Q: How does this nanobody sit on its target, a nitrate reductase delta subunit from Eggerthellaceae?

Starting design: EVQLVESGGGVVQPGRSLRLSCAASGFSVSNYAMHWVRQAPGKGLEWIGNIYPVGTTDYNPSLKSLVTISRDDSTNTLYLQMNSLRAEDTAIYYCARVLQIKYLKPPDGTNSWGKGTLVTVSS

Target: MSVMTNVAYILSLIAPLFSYLKEEDYVSMQQNLAWLDVRAAAGAPLQEALSLPTWPARSSFQNELLVPGMPLAAMPVESLYKAWSTQQGNAFGATRGLYLGDPARHLSQVYRELAIEVPAEFASMPDHLTLELELLALLLDAGNGEAARQLAADHLDWLDEYDAALADRADIVAHNEALPSVRRRNLLDGIAFLRALAALAQRTVGEALAFANAAEGEAVAV

Predicted starting complex, target first:
């Protein structure tokens, strides 16, 4: 129980940082001493990369990396990293890189079934990593380990592909000698921050999945 | 299952001090932001303060000089020390475990609450 509870806490703190943030919200997060717990959970070497950047640095890289349609955008939206539909007989359905695929439909149904309100800014991306991590935290906090395990297995299995997308952007930026030096540094530092955050998210999701599986097996044995 | 049980309430004279306890089970108090809130008769909830996992505290500015929040991790217990009690401090006092969720809004919220303990400050 306490391990599952700690995982929910860490997930709730890291989830918003995958989203485009208003200055007021980001500054509030910088002032929140709970971030020390996130860095402690991350441990070396991730801890060094998880110092929260200054607002000017955050503002700069999120405008390029976390806005749909921007040339360097690496949007953390599940549908982009999966086949759009798994239904047979439709070549369009095998297409990757599209919004509002099967993952989005399923998560929209889950939110409706649980009577969870989703903010309007996520209406076109209900399968955004921020929302998936928040949902996982809510399920764990409610003690619903089975639903948490299913969510993690079904909807949080693409973070290695997201990390690969971030690595690709870092390579592009590192080899683009035309970029002004401050912009280039902000992008590389921002990508490193997001990669460290994704690595922590992946590990934390894995802990949640392992704990849920162990708790289910223990209940059956007893 | 998560349980929070407040104790230490009762009738107390103005000017005296009182320490309330919140015994937690089903989770570790050191892993969450833990809060004290109160509700006076006929009024809404008033936030008193919180203690973060790292051990630092934050208080309602109007109460800051009168209250102290602490915890004992070995007994999994949260405390509220109240000093110089006044009649307006008469209230039901609750402890709460808070999971902060920024975007999703579940129908029942994200907080776990105790049943409360009544403090009556009588002249």
């Amino acid at each position: 129980m306490s391990v599952m509870t700690n995982v929910a806490y860490i997930l709730s703190l890291i989830a918003p940082l995958f989203s485009y943030l208003k200055e007021e919200d980001y500054v509030s997060m910088q002032q929140n001493l709970a971030w020390l717990d996130v860095r402690a959970a991350a441990g070396a070497p991730l801890q060094e990369a998880l110092s929260l950047p200054t607002w000017p640095a955050r503002s700069s890289f999120q405008n390029e990396l976390l806005v749909p349609g921007m040339p360097l955008a690496a949007m953390p939206v599940e549908s982009l990293y999966k086949a759009w539909s798994t239904q047979q007989g439709n070549a369009f359905g095998a297409t990757r890189g599209l919004y509002l695929g099967d993952p989005a439909r399923h998560l929209s149904q889950v939110y409706r079934e649980l009577a969870i309100e989703v903010p309007a800014e996520f209406a076109s991306m209900p399968d955004h990593l921020t929302l998936e991590l928040e949902l996982l935290a809510l399920l764990l906090d409610a003690g619903n380990g089975e639903a948490a395990r299913q969510l993690a297995a079904d909807h949080l299995d693409w973070l290695d592909e997201y990390d690969a997308a971030l690595a690709d952007r870092a390579d592009i930026v590192a080899h683009n000698e035309a970029l002004p030096s401050v912009r280039r540094r902000n992008l590389l530092d921002g990508i490193a921050f997001l990669r460290a955050l994704a690595a922590l998210a992946q590990r934390t999701v894995g802990e949640a999945l392992a704990f849920a599986n162990a708790a289910e097996g223990e209940a059956v044995a007893v | 299952e998560v349980q929070l049980v407040e104790s230490g309430g009762g009738v107390v004279q103005p000017g005296r001090s009182l320490r309330l306890s919140c015994a937690a089970s089903g989770f570790s108090v050191s892993n969450y932001a833990m809060h004290w809130v109160r509700q006076a008769p006929g009024k809404g909830l008033e936030w008193i303060g919180n203690i973060y996992p790292v051990g630092t505290t934050d208080y309602n500015p109007s109460l800051k000089s009168l209250v102290t929040i602490s915890r004992d991790d070995s007994t999994n217990t949260l405390y509220l020390q109240m000093n110089s009690l006044r009649a307006e401090d008469t209230a039901i006092y609750y402890c709460a475990r808070v999971l902060q969720i920024k975007y999703l809004k579940p129908p029942d919220g994200t907080n776990s609450w105790g049943k409360g303990t009544l403090v009556t400050v009588s002249s």

A: The binder's CDR3 loop lies across several target helices, with Tyr103 and Leu104 among largely hydrophobic residues and its backbone hydrogen-bonded to target Glu134. Binder Arg97 and Lys102 form salt bridges with target Asp141 and Asp25, respectively. CDR1 and CDR2 add contacts around target Asn6, Tyr9 and Asp37.

All structures and binding changes here come from computation on predicted interfaces, not from measurement. Numbering is sequential along each chain, not an antibody scheme. Each candidate is compared with the parent, the best design so far.

Q: What does methionine in place of Gly26 do?

A: This CDR1 glycine has no consistent contact with the target. The substitution is predicted to be neutral, so the parent stays. Methionine only grazes target Ser2 and Thr5, probably burying too little surface to matter.

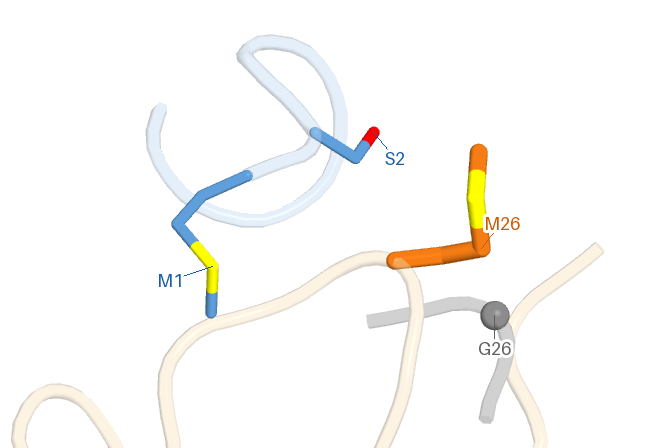
Methionine (orange) in place of binder Gly26 (gray), with target Met1 and Ser2 (blue). In every panel, a dashed line is a polar contact in that particular model; the text counts only contacts that most of the models share.

Q: And histidine in place of Leu104?

A: Leu104 nestles among target Tyr111, Ile116, Val118, Leu131, Leu135 and Leu138, and both touches and hydrogen-bonds to Glu134. The candidate is expected to be a much weaker binder and is dropped. It has no reliable modelled pose, but a polar ring plausibly suits this hydrophobic pocket poorly.

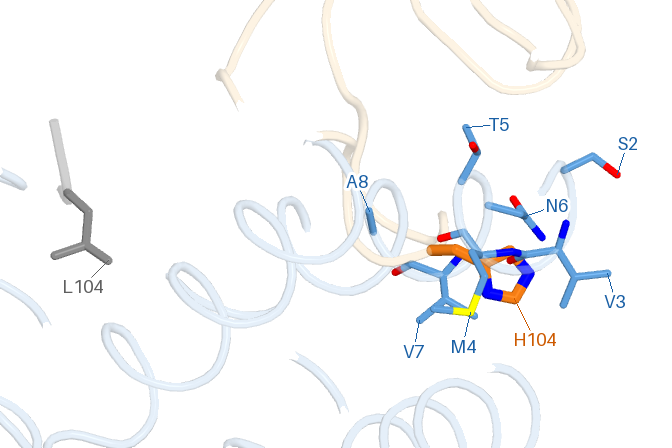
Histidine in place of Leu104, laid onto the parent's pose, with target residues Ser2 through Ala8.

Q: What about glutamate in place of Ala33?

A: Ala33, in CDR1, makes no lasting target contact. The substitution is computed to be strongly favorable, and this candidate becomes the parent. Glutamate lies against target Tyr9 and hydrogen-bonds to it, although binder Leu99 loses contact with target Ala137. The longer side chain apparently reaches a partner that alanine cannot.

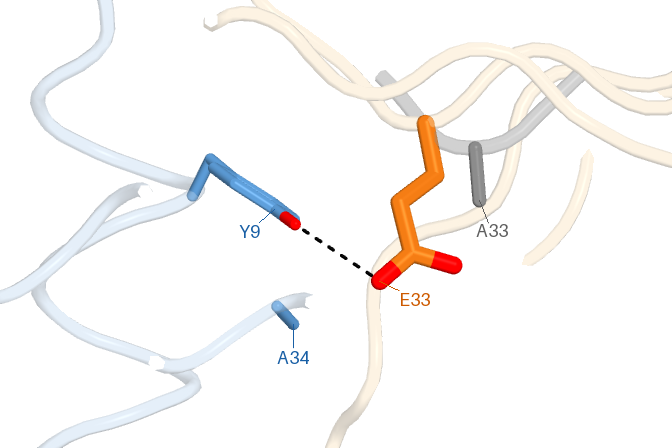
Glutamate in place of Ala33, with target Tyr9 and Ala34.

Q: How does alanine in place of Tyr52 fare?

A: This CDR2 tyrosine hydrogen-bonds to target Asn32 and rests on target Leu33 and Ala34. Alanine is predicted to be highly deleterious and is not kept. It merely brushes target Asp37. Binder Glu33 also loses its hydrogen bond to target Tyr9, while binder Asn31 and Pro53 lose target Asn6 and Asp37, respectively. The ring may therefore brace its neighbors as well as make its own contacts.

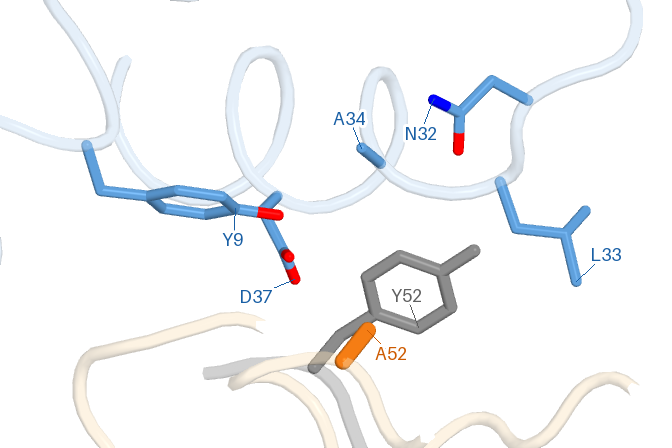
Alanine in place of Tyr52, with target Tyr9, Asn32, Leu33, Ala34 and Asp37.

Q: What happens with tryptophan in place of Glu33?

A: The parent's glutamate touches and hydrogen-bonds to target Tyr9. Tryptophan is expected to hurt, so glutamate stays. The new ring only skims target Tyr9 and Asn32, suggesting that bulk cannot replace a well-placed hydrogen-bond acceptor.

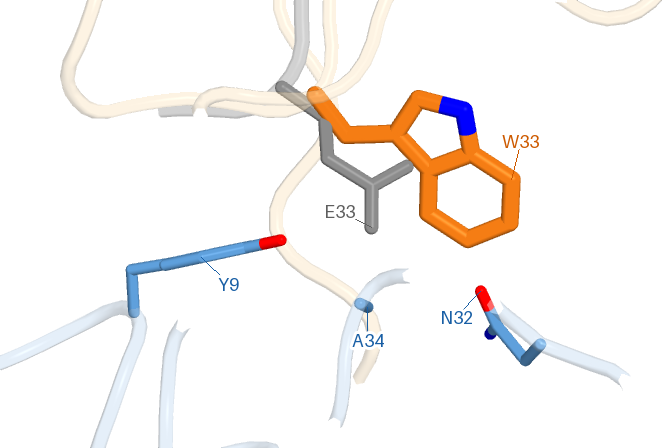
Tryptophan in place of Glu33, with target Tyr9, Asn32 and Ala34.

Q: And valine in place of Thr56?

A: Thr56, in CDR2, leans on target Leu33. Valine is predicted to be beneficial and is carried forward. It touches target Leu33 and Leu36 only lightly here, so the contacts alone do not explain the gain. Exchanging a hydroxyl for a methyl may simply suit those leucines better.

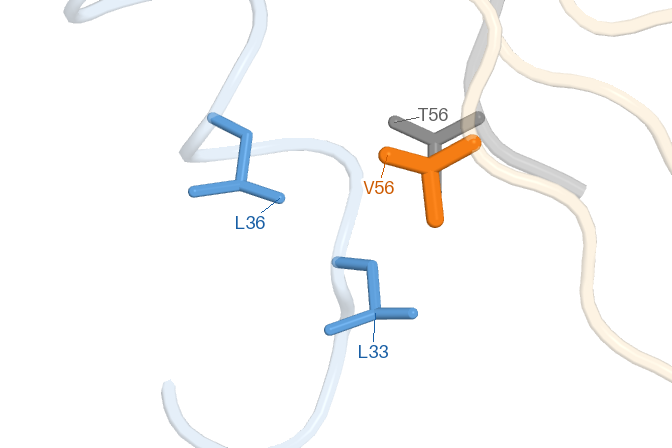
Valine in place of Thr56, with target Leu33 and Leu36.

Q: What does histidine in place of Asn31 change?

A: Asn31, in CDR1, sits against target Thr5 and Asn6. The candidate is expected to bind about as well as the parent, which is retained. Histidine hydrogen-bonds to Thr5 and still touches Asn6, perhaps an even trade on this target loop.

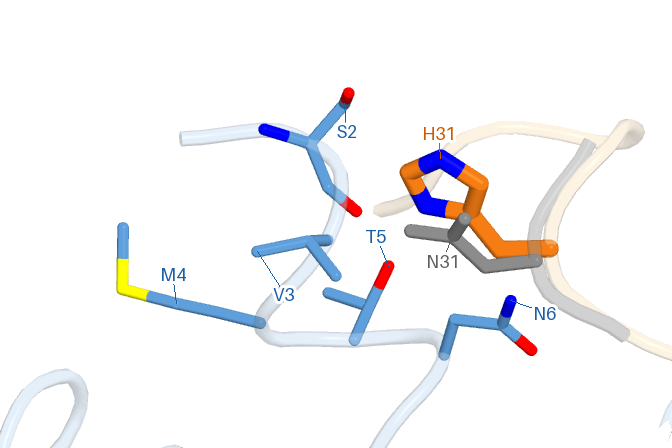
Histidine in place of Asn31, with target residues Ser2 through Asn6.

Q: How about serine in place of Pro53?

A: This CDR2 proline contacts target Tyr9 and Asp37. Serine is predicted to be neutral and is not adopted. It gives up Tyr9 but stays against Asp37, adding a backbone hydrogen bond there. Gains nearby may compensate: binder Tyr32 meets target Tyr9, binder Val54 meets target Leu36, and binder Tyr52 hydrogen-bonds to the backbone of target Leu33.

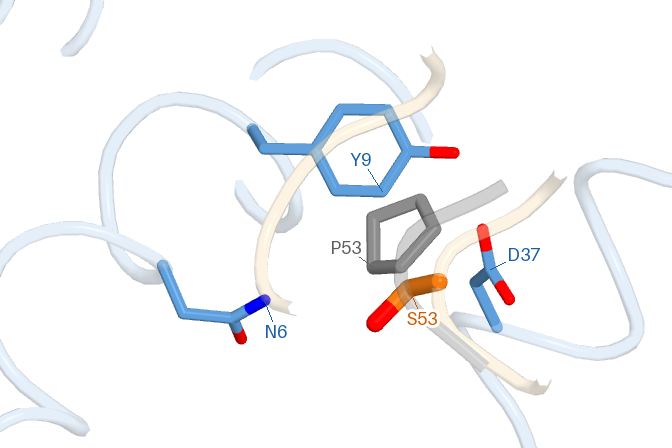
Serine in place of Pro53, with target Asn6, Tyr9 and Asp37.

Q: What comes of methionine in place of Tyr52?

A: The tyrosine has its hydrogen bond to target Asn32 and its contacts with Leu33 and Ala34. Methionine is computed to be unfavorable, so the parent stands. Of those partners it keeps only Ala34, and the hydrogen bond between binder Glu33 and target Tyr9 disappears. A flexible hydrophobic chain seems an incomplete stand-in for the ring.

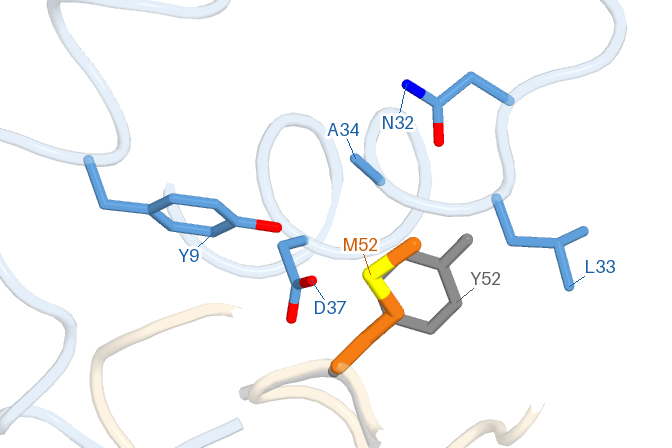
Methionine in place of Tyr52, with target Tyr9, Asn32, Leu33, Ala34 and Asp37.

Q: And arginine in place of Tyr52?

A: The tyrosine's partners are again target Asn32, Leu33 and Ala34. This candidate is expected to be a weaker binder and is set aside. Arginine preserves those contacts, and binder Val54 gains target Leu36. However, hydrogen bonds are lost between binder Tyr32 and target Asp141 and between binder Glu33 and target Tyr9. Alanine, methionine and arginine all cost that Tyr9 bond, which suggests that tyrosine helps position the glutamate.

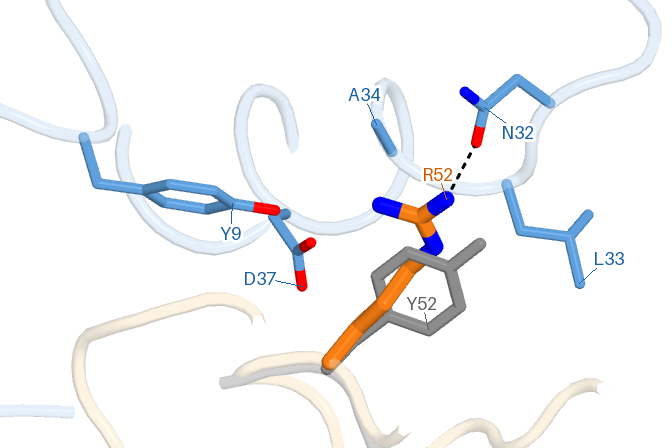
Arginine in place of Tyr52, with target Tyr9, Asn32, Leu33, Ala34 and Asp37.

Q: What about alanine in place of Pro53?

A: Proline lies against target Tyr9 and Asp37. Alanine is computed to make little difference, leaving the parent unchanged. Like serine, it touches Asp37 and forms a backbone hydrogen bond to it. Binder Tyr32, Val54 and Leu99 pick up target Tyr9, Leu36 and Ala8, respectively. The proline ring appears dispensable when a small residue replaces it.

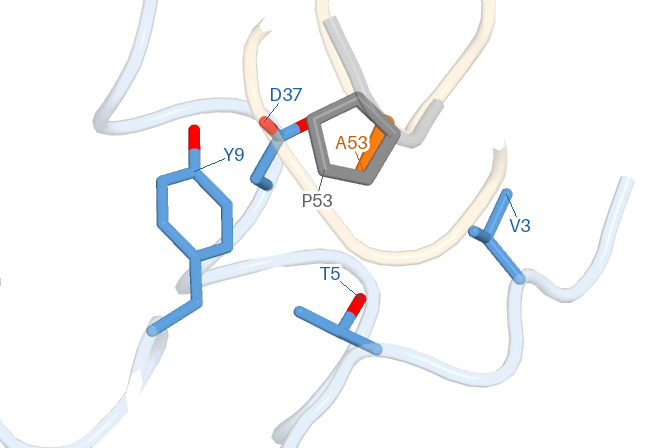
Alanine in place of Pro53, with target Val3, Thr5, Tyr9 and Asp37.

Q: How does aspartate in place of Tyr103 fare?

A: Tyr103 fits against target Pro16, Pro119, Phe122, Thr130 and Glu134, hydrogen-bonding to Ser19 and, through its backbone, to Glu134. Aspartate is expected to hurt badly and is rejected. The candidate cannot be placed on the target with confidence. A short, charged side chain probably leaves the ring's space unfilled and may be repelled by target Glu134.

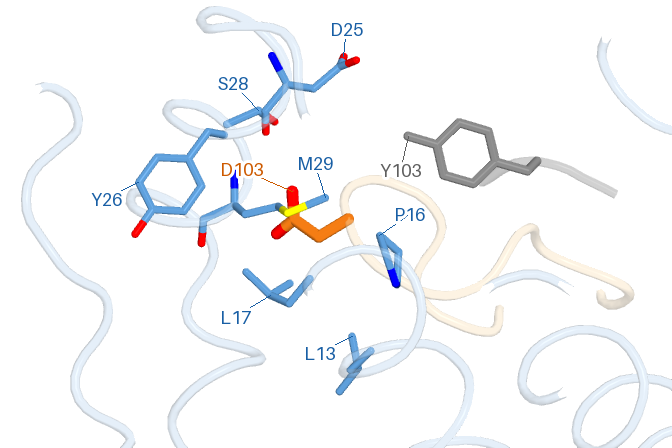
Aspartate in place of Tyr103, laid onto the parent's pose, with target residues including Leu13, Pro16 and Asp25.

Q: And leucine in place of Asn31?

A: The asparagine touches target Thr5 and Asn6. Leucine is predicted to be neutral, so asparagine remains. Only the Asn6 contact survives. Together with the histidine result, this suggests that the position depends little on side-chain chemistry.

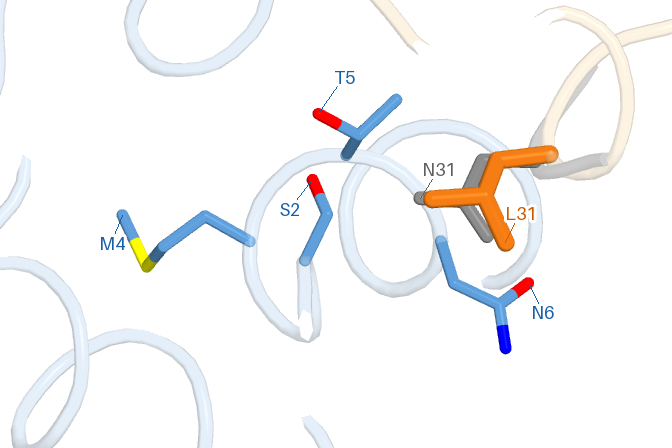
Leucine in place of Asn31, with target Ser2, Met4, Thr5 and Asn6.

Q: What does proline in place of Gln100 do?

A: Gln100, in CDR3, has only a glancing contact with target Ser12. Proline is expected to help, and this candidate becomes the parent. Its ring settles against target Tyr9, Ser12 and Leu13. Binder Leu99 gains target Ala8, and binder Tyr52 shifts its hydrogen bond from target Asn32 to the backbone of target Leu33. The compact, nonpolar ring likely fits this helix face better and may also stiffen the loop.

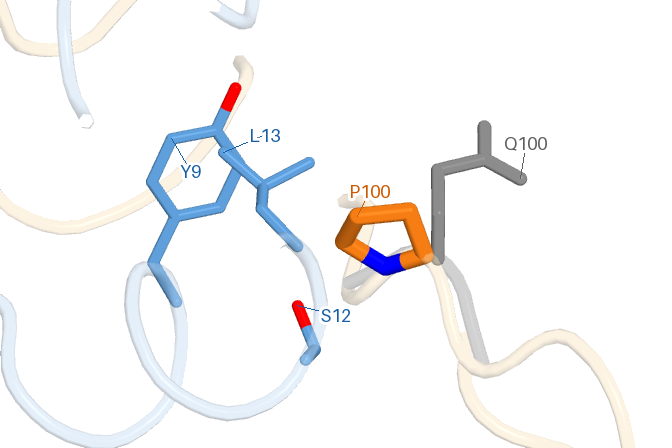
Proline in place of Gln100, with target Tyr9, Ser12 and Leu13.

Q: What about asparagine in place of Pro53?

A: In this parent, Pro53 still meets target Tyr9 and Asp37. Asparagine is computed to be strongly unfavorable and is not kept. It retains only Asp37, while binder Val54 loses contact with that residue and binder Asn31 loses its contact and hydrogen bond with target Thr5. Serine and alanine also give up Tyr9, so that loss alone is an unlikely cause. The larger asparagine may instead push the neighboring loops out of position.

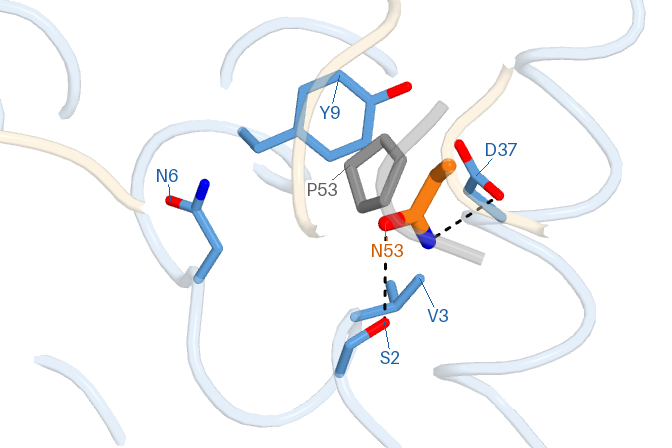
Asparagine in place of Pro53, with target Ser2, Val3, Asn6, Tyr9 and Asp37.

Q: Which design ranks highest overall?

A: It carries glutamate in place of Ala33, valine in place of Thr56 and proline in place of Gln100. It is expected to be a much stronger binder than the starting design, and its interface is predicted with confidence.

Its sequence: EVQLVESGGGVVQPGRSLRLSCAASGFSVSNYEMHWVRQAPGKGLEWIGNIYPVGVTDYNPSLKSLVTISRDDSTNTLYLQMNSLRAEDTAIYYCARVLPIKYLKPPDGTNSWGKGTLVTVSS

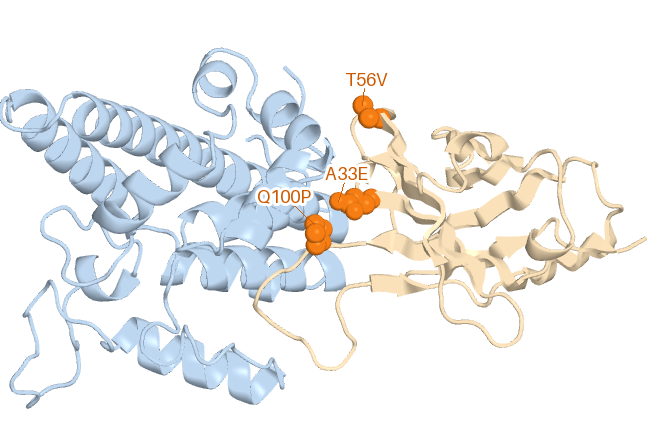
The whole complex, with the target in pale blue, the binder in pale orange, and binder Glu33, Val56 and Pro100 as orange spheres.

Q: What does this target want from a binder?

A: The predictions favor a CDR3 anchored by an aromatic Tyr103 and an aliphatic Leu104, with backbone hydrogen bonds to target Glu134 and Glu117. The salt bridges from binder Arg97 and Lys102 persist, though no candidate tests them.

Around target Tyr9, they favor a hydrogen-bond acceptor, glutamate, at binder position 33, a compact proline at 100 and tyrosine at 52. Binder position 56 does better with nonpolar valine beside the target's leucines, and 53 accepts proline, serine or alanine. The substitutions at 26 and 31 offer no clear gain.

On the binder, the predictions argue against polar or charged replacements for the anchors at 103 and 104, tryptophan at 33, asparagine at 53, and giving up the tyrosine at 52.